The target was a DUF3006 domain-containing protein from Clostridium.

Target sequence: MRRSYIVDRIEGSFAVCEEEDGTMENISLEKIKGDIRDGVILLETCKGYFRVDEEKTREREKEVQDFMKGMWSDEE

Starting nanobody, numbered sequentially along the chain: QVQLQESGGGLVQPGGSLRLSCAASGRSVNLDIVSWFRQAPGKEREFVAVASFLYGRTFYADSVQGRFTVSRDDAKNTVYLQMNSLKPEDTAVYYCAILDLRLGSEPKIYWGQGTQVTVSS

Computed backbone of the complex, before any changes:
């Protein structure tokens, strides 16, 4: 199963990224292709190189939004 | 694992303001959904607010809309609930909660221990 990375924040020339287990890793921006911003999901394309996975990023945004709506809904 | 500690509760007069803090430790909560709930004596715990600071989305219960604001410290790991125009009906124990939506994992919720807010005329 592929591990996913999500960008927590940008600091200087690095994206500070979080793995599924909460481990943080700094990834150089020059090794990432795509629109790098907080919250995007990275896909490893070859060893040590990544691209922004816009489709998975969009899917996570929807998942988060659905969960937020569910937190105040008392459906039975 | 993340640990949550609320603070800032107390006694305040109607019309007053109070800011609650939720300090998180153990890991960054920038990627988590943050929520506030409250429980008045003899009532069930009710939703107050939920926010994803990462995606810029915030929702409030109708009863607090326009009076309460969720925010965070730019240094992060501390979330705030600014409560303005307080009413006696806002009296409750307030809880912060973090919903952990880790990639590829089942959601998990972490609760703080609560802070008492009393609005007395």
């Amino acid at each position: 199963m592929r591990r996913s990375y999500i960008v927590d924040r940008i600091e200087g020339s690095f994206a500070v990224c979080e793995e599924e287990d909460g481990t943080m890793e700094n990834i150089s921006l020059e090794k990432i292709k795509g629109d790098i911003r907080d919250g995007v999901i990275l896909l490893e394309t070859c060893k040590g190189y990544f691209r922004v996975d816009e489709e998975k990023t969009r899917e996570r945004e929807k998942e988060v939004q659905d969960f937020m709506k569910g937190m105040w809904s008392d459906e039975e | 694992q993340v640990q949550l500690q609320e603070s800032g509760g107390g006694l305040v007069q109607p019309g007053g303001s109070l800011r609650l803090s939720c300090a998180a430790s153990g890991r960054s909560v920038n990627l988590d959904i943050v929520s506030w709930f409250r429980q008045a004596p003899g009532k069930e715990r009710e939703f107050v607010a939920v926010a994803s600071f990462l995606y810029g989305r915030t929702f409030y219960a109708d009863s607090v809309q326009g009076r309460f604001t969720v925010s965070r410290d730019d240094a992060k790991n501390t979330v705030y609930l600014q409560m303005n125009s307080l009413k006696p009906e806002d009296t409750a124990v307030y809880y912060c909660a973090i919903l952990d939506l880790r990639l590829g994992s089942e959601p998990k919720i972490y609760w703080g221990q609560g802070t008492q807010v009393t609005v007395s005329s």

All structures and outcomes reported here were predicted computationally, and none was tested experimentally.

The first step changed binder alanine 51 to proline and phenylalanine 59 to leucine, both in CDR2. Ala51 had grazed target Met68, while Phe59 lay against Met68 and Trp72. Against the starting design, the pair was predicted to leave a far poorer binder. No reliable pose emerged, and the parent sequence was retained. Proline may have distorted the backbone at the base of CDR2.

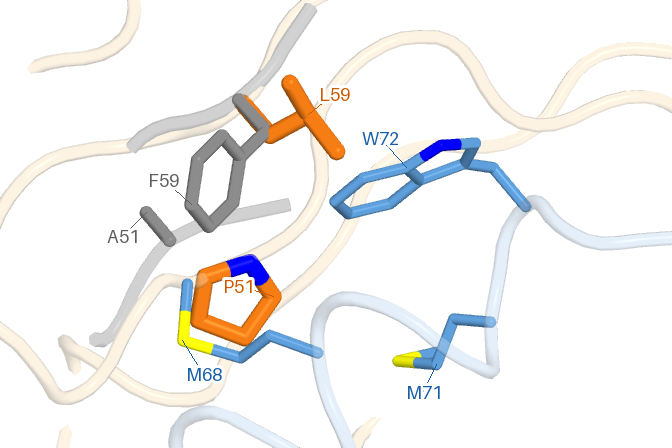
Alanine 51 to proline and phenylalanine 59 to leucine, overlaid on the earlier pose near target Met68, Met71 and Trp72, with old side chains gray, new ones orange and target residues blue. Dashes in these pictures mark polar contacts in a single prediction; some don't hold up in repeat predictions, and the text doesn't count them.

The second step combined phenylalanine 59 to valine, beside target Met68 and Trp72, with arginine 102 to leucine in CDR3, where the arginine had formed a salt bridge with target Glu18. Predicted association was favored over the parent sequence, and this variant replaced it. Val59 kept the Trp72 contact and Leu102 met target Asp21. In CDR1, binder Arg27 took over the Glu18 salt bridge and Asn30 gained a hydrogen bond to target Asp38, which may have offset the loss of Arg102.

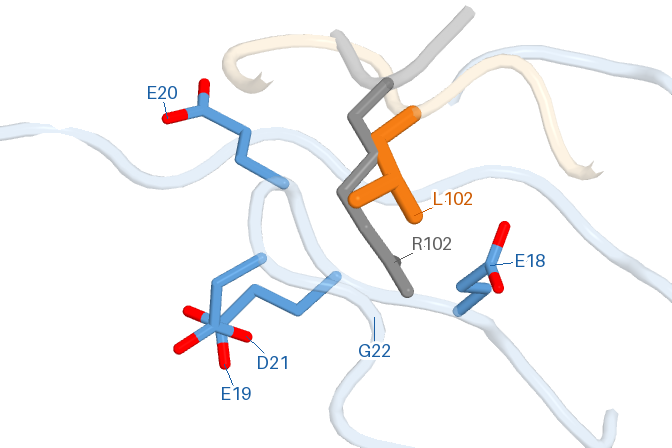
Arginine 102 to leucine beside target Glu18 through Gly22.

Next came leucine 102 to isoleucine and glycine 104 to asparagine. Leu102 had touched target Asp21, and Gly104 had shared a backbone hydrogen bond with target Glu20. The modelled interaction was neither clearly stronger nor weaker, so the parent sequence stood. Ile102 contacted target Gly22 and Asn104 hydrogen-bonded to Glu20, apparently trading similar contacts.

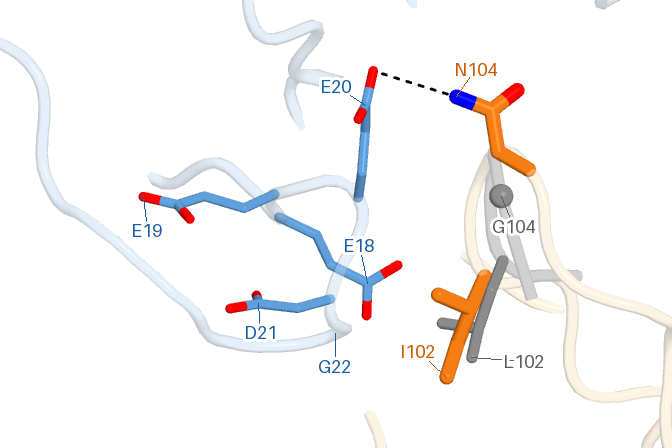
Leucine 102 to isoleucine and glycine 104 to asparagine near target Glu18 through Gly22.

The fourth step changed serine 35 to histidine in CDR1 and alanine 51 to tryptophan. The old residues had only brushed target Met71 and Met68, respectively. The variant was expected to lose much of its affinity and was dropped. It had no dependable pose, perhaps because the rings crowded sites suited to small residues.

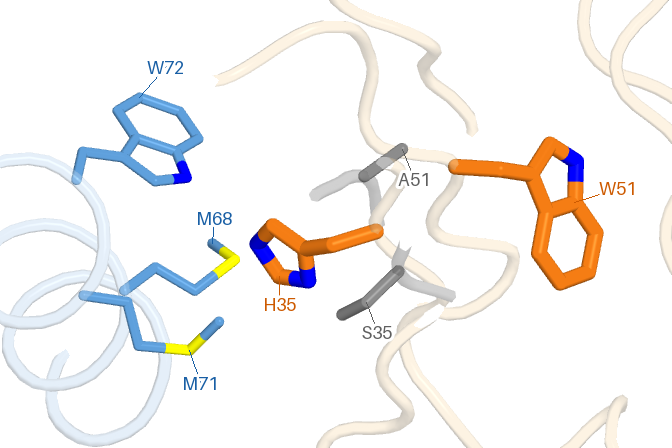
Serine 35 to histidine and alanine 51 to tryptophan near target Met68, Met71 and Trp72.

The fifth step paired serine 52 to valine with leucine 103 to arginine. Ser52 had contacted target Met68, while Leu103 nestled among target Ser4, Tyr5, Ile6, Glu20, Ile41 and Arg60. The predicted consequence was greatly weakened binding, and the pair was discarded. Val52 added target Val64, but Arg103 left the leucine's site to pair with target Glu18, which lost its bridge to binder Arg27. Exchanging extensive packing for a salt bridge the binder already had was probably costly.

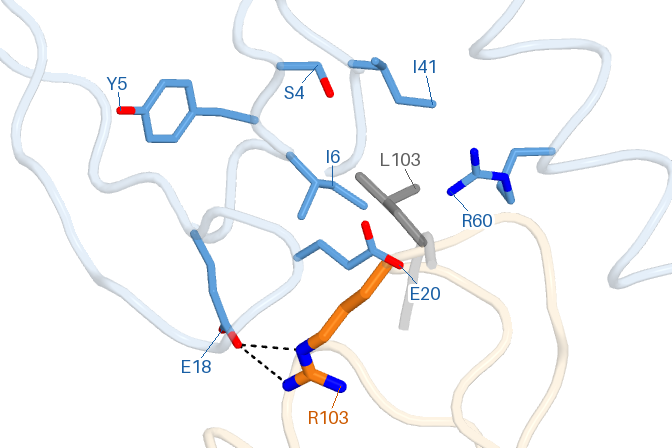
Leucine 103 to arginine with target Ser4, Tyr5, Ile6, Glu18, Glu20, Ile41 and Arg60.

The sixth step changed leucine 54 to alanine and glycine 104 to methionine. Leu54 had rested on target Asp38 and Gly39, and Gly104 had its backbone bond to target Glu20. Computed binding came out stronger, making this the new parent sequence. Ala54 made only light contact and Met104 had no steady partner, but binder Tyr55 now lay against Gly39 and hydrogen-bonded to its backbone. The smaller residue at 54 may have let the tyrosine approach.

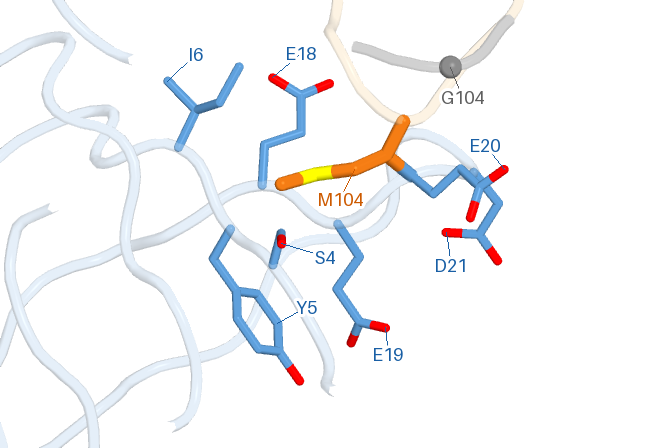
Glycine 104 to methionine near target Ser4 through Ile6 and Glu18 through Asp21.

Aspartate 100 to valine and isoleucine 109 to methionine followed, at CDR3 positions that lacked steady target contacts. Together they were predicted to give a better binder and were carried forward. Met109 reached target Met71, as did binder Val50 and Leu99, although Ser35 lost that contact. Val100 still had no partner. Fuller nonpolar packing around Met71 and removal of a negative charge near an acidic target were both plausible causes.

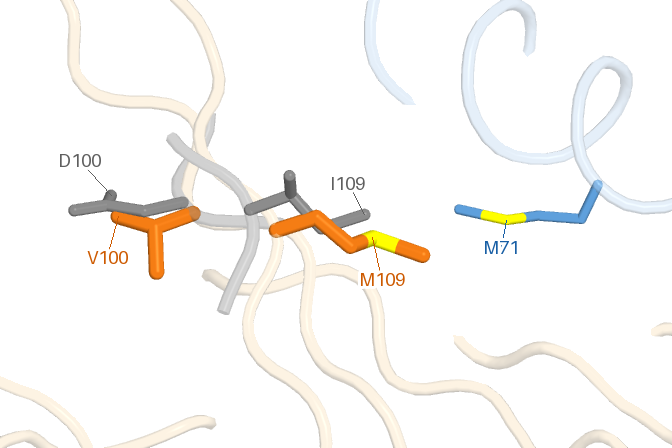
Isoleucine 109 to methionine and aspartate 100 to valine, shown with target Met71.

The eighth step combined valine 59 to phenylalanine with lysine 108 to tyrosine. Val59 had touched target Trp72, while Lys108 had no lasting contact. Predicted association was on par with the parent sequence, which was kept. Tyr108 found no partner either. Phe59 shifted to target Met68, while binder Val50 lost Trp72 and Arg57 lost target Gln65, suggesting that the ring merely redistributed packing.

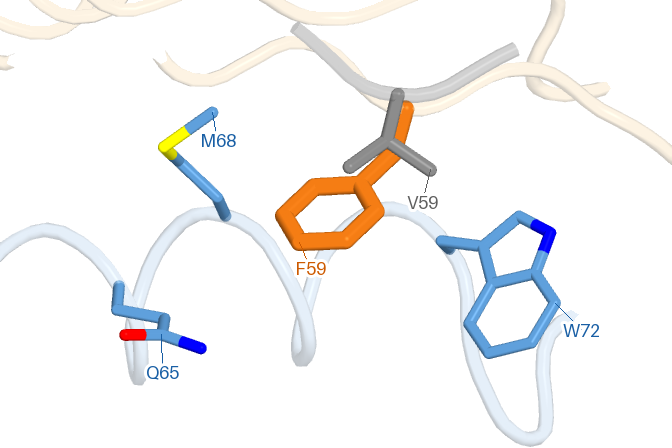
Valine 59 to phenylalanine near target Gln65, Met68 and Trp72.

Valine 59 to phenylalanine was then paired with threonine 58 to glycine, at a position that had skimmed target Met68. The modelled interaction was again essentially unchanged, and neither substitution was adopted. Phe59 spanned target Met68, Lys69 and Trp72, and the backbone of binder Tyr60 bonded to Trp72. Contacts lost by binder Val50 and Arg57 seemed to cancel these gains.

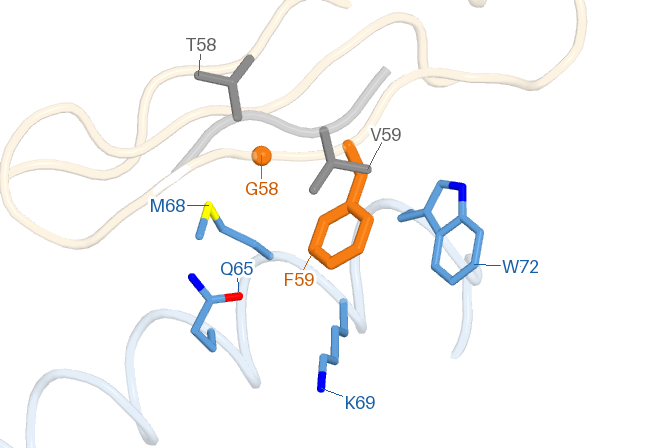
Valine 59 to phenylalanine and threonine 58 to glycine near target Gln65, Met68, Lys69 and Trp72.

The tenth step changed leucine 31 to phenylalanine and serine 52 to lysine. Leu31 had covered target Ile6, Val7, Asp8 and Glu18, and Ser52 adjoined target Met68. The variant was predicted to lose affinity sharply and was set aside. No convincing pose was obtained. The ring may have outgrown the leucine's site, or lysine may have fitted poorly against the nonpolar Met68.

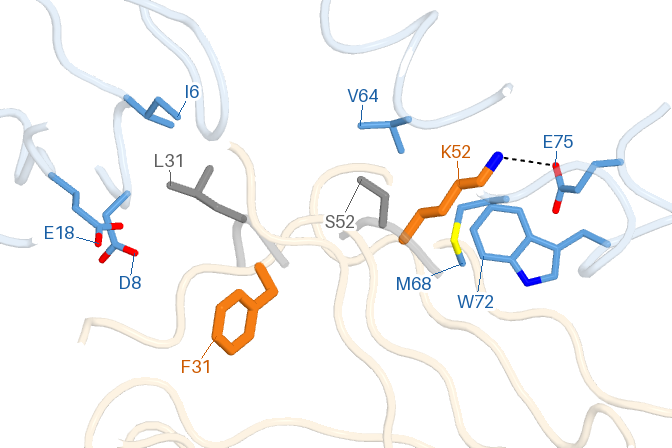
Leucine 31 to phenylalanine and serine 52 to lysine, with target residues including Ile6, Asp8, Glu18 and Met68.

The eleventh step introduced arginine 27 to asparagine and leucine 103 to glycine. Arg27 had paired with target Glu18, and Leu103 had contacted target Ser4, Ile6 and Glu20. The computed consequence was much weaker binding, leaving the parent sequence in place. The pose was uncertain, plausibly because both a complementary charge and a nonpolar anchor had been removed.

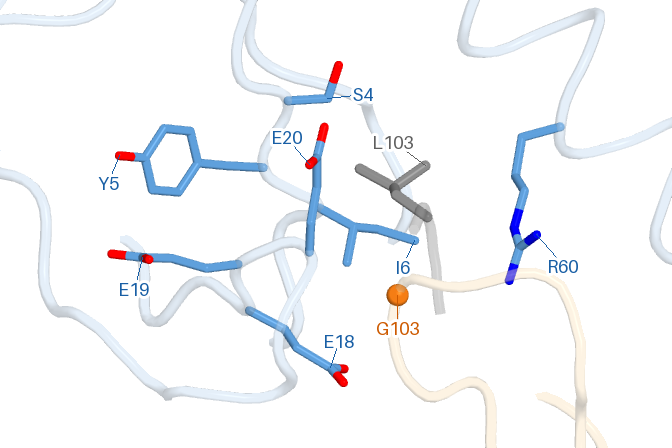
Leucine 103 to glycine near target Ser4 through Ile6, Glu18 through Glu20 and Arg60.

The twelfth step changed alanine 51 to tryptophan, at the fringe of target Met68, and alanine 54 to lysine, against target Asp38. Predicted binding came out far weaker, and the variant was rejected. Trp51 added no contact. Lys54 formed a salt bridge with Asp38, but binder Asn30 lost its bond to that residue, and binder Ile33 and Phe47 lost target Phe67 and Met71, respectively. The added bulk may have disturbed the surrounding fit.

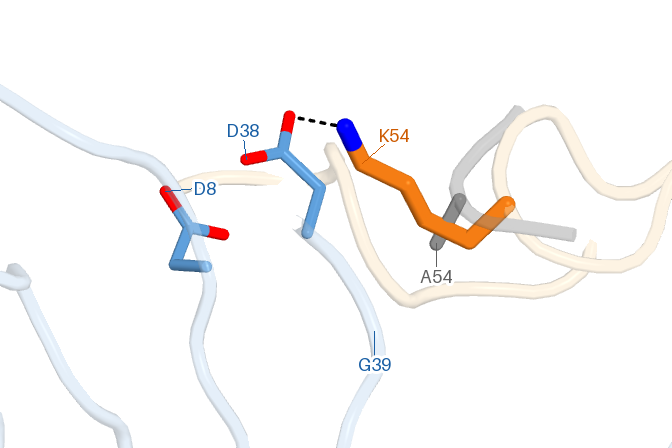
Alanine 54 to lysine near target Asp8, Asp38 and Gly39.

Leucine 31 to phenylalanine, over target Ile6 through Asp8 and Glu18, was next combined with tyrosine 55 to phenylalanine. Tyr55 had bonded to the target Gly39 backbone and lain against target Arg60, Glu61 and Val64. The pair was predicted to make a much poorer binder and was not kept. No trustworthy pose resulted. Crowding at 31 or loss of the tyrosine hydroxyl could have been responsible.

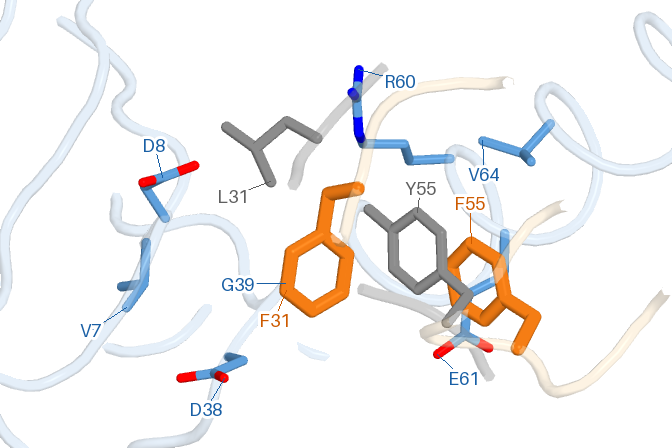
Leucine 31 to phenylalanine and tyrosine 55 to phenylalanine, with target residues including Val7, Asp8, Gly39, Arg60 and Val64.

The fourteenth step changed asparagine 30 to leucine and valine 50 to isoleucine. Asn30 had hydrogen-bonded to target Asp38 and the Asp8 backbone, while Val50 met target Met68, Met71 and Trp72. Modelled association was strongly disfavored relative to the parent sequence, which remained. Leu30 touched both aspartates but could not hydrogen-bond through its side chain, Ile50 lost Trp72, and binder Phe47 lost Met71. Both polar and nonpolar fit appeared to suffer.

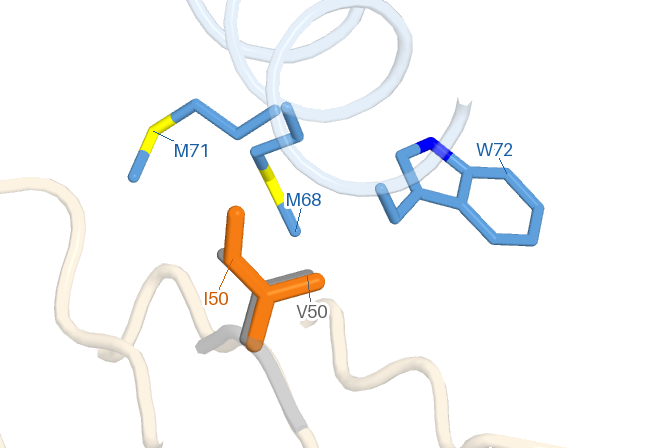
Valine 50 to isoleucine near target Met68, Met71 and Trp72.

The fifteenth step restored two starting residues through alanine 54 to leucine, beside target Asp38, and methionine 109 to isoleucine, beside target Met71. The predicted interaction became far weaker, and the reversions were discarded. Ile109 no longer reached Met71. Leu54 regained target Gly39, while binder Tyr55 lost Gly39 and target Arg60, supporting the idea that leucine obstructed the tyrosine.

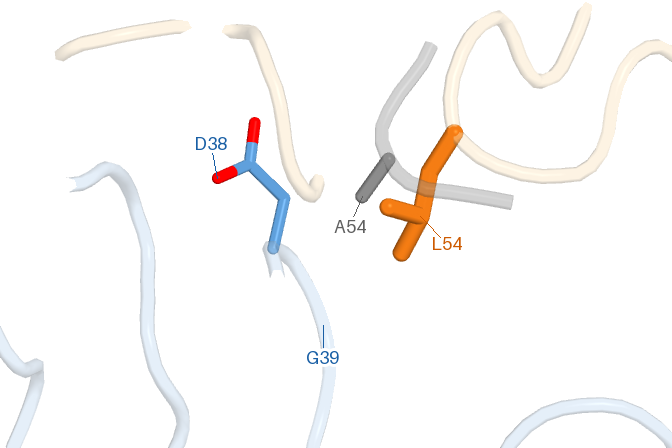
Alanine 54 to leucine beside target Asp38 and Gly39.

The sixteenth step paired serine 28 to tryptophan with tyrosine 55 to phenylalanine. Ser28 had hydrogen-bonded to target Asp8, and Tyr55 to the target Gly39 backbone. A large loss of affinity was predicted, so the parent sequence was retained. The variant could not be placed reliably, perhaps because each substitution removed a bonding hydroxyl.

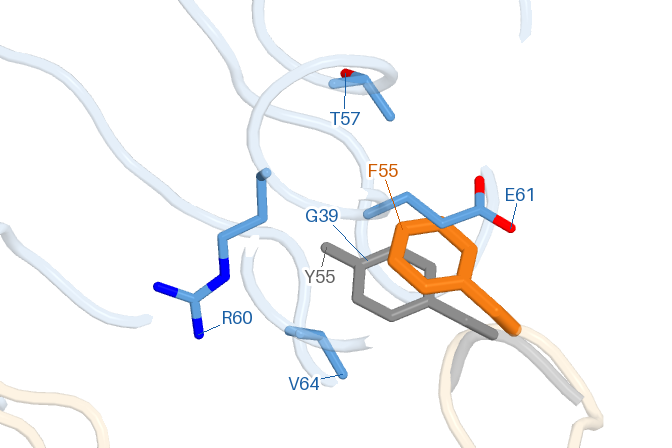
Tyrosine 55 to phenylalanine, overlaid on the earlier pose near target Gly39, Thr57, Arg60, Glu61 and Val64.

The seventeenth step combined asparagine 30 to aspartate, at the contact with target Asp8 and Asp38, with alanine 51 to proline, near target Met68. The expected consequence was severely weakened binding, and the variant was dropped. Its pose was unresolved. Aspartate would have replaced a hydrogen-bond donor with a repelling charge, and proline may again have strained CDR2.

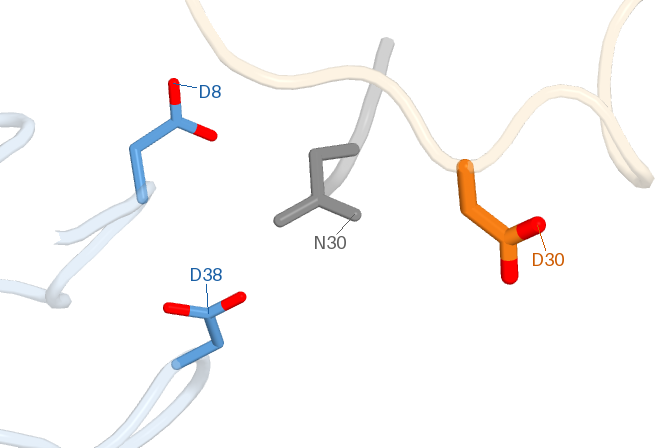
Asparagine 30 to aspartate beside target Asp8 and Asp38.

The best design came from step seven and was predicted, with a well-defined interface, to bind far better than the start. It carried Ala54, Val59, Val100, Leu102, Met104 and Met109. In its final model, Met104 contacted target Glu20 and shared a backbone hydrogen bond with it.

Final sequence: QVQLQESGGGLVQPGGSLRLSCAASGRSVNLDIVSWFRQAPGKEREFVAVASFAYGRTVYADSVQGRFTVSRDDAKNTVYLQMNSLKPEDTAVYYCAILVLLLMSEPKMYWGQGTQVTVSS

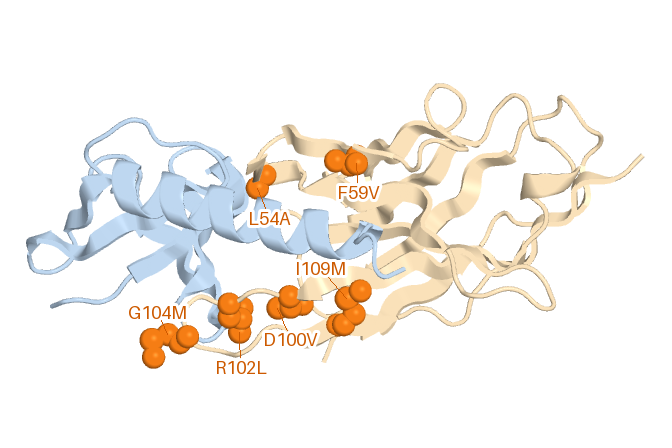
The final complex, with the target pale blue, the binder pale orange and side chains that differ from the start as orange spheres.

Overall, the predictions favored nonpolar coverage of the helical target residues Val64, Phe67, Met68, Met71 and Trp72, supplied by binder Ile33, Phe37, Phe47, Val50, Leu99, Leu101, Pro107 and Met109, with valine or phenylalanine at 59. Around target Ile6, they favored leucines at binder positions 31 and 103. The acidic target residues Asp8, Glu18 and Asp38 were best met by binder Ser28, Arg27 and Asn30, respectively, while a small residue at 54 appeared to let Tyr55 bond to target Gly39. Because substitutions came in pairs, individual effects remained inferences. The predictions argued against proline or tryptophan at 51, larger residues at 31, 52 and 54, removal of the hydrogen-bonding groups at 28, 30 and 55, a negative charge at 30, and new salt bridges made at the expense of existing contacts.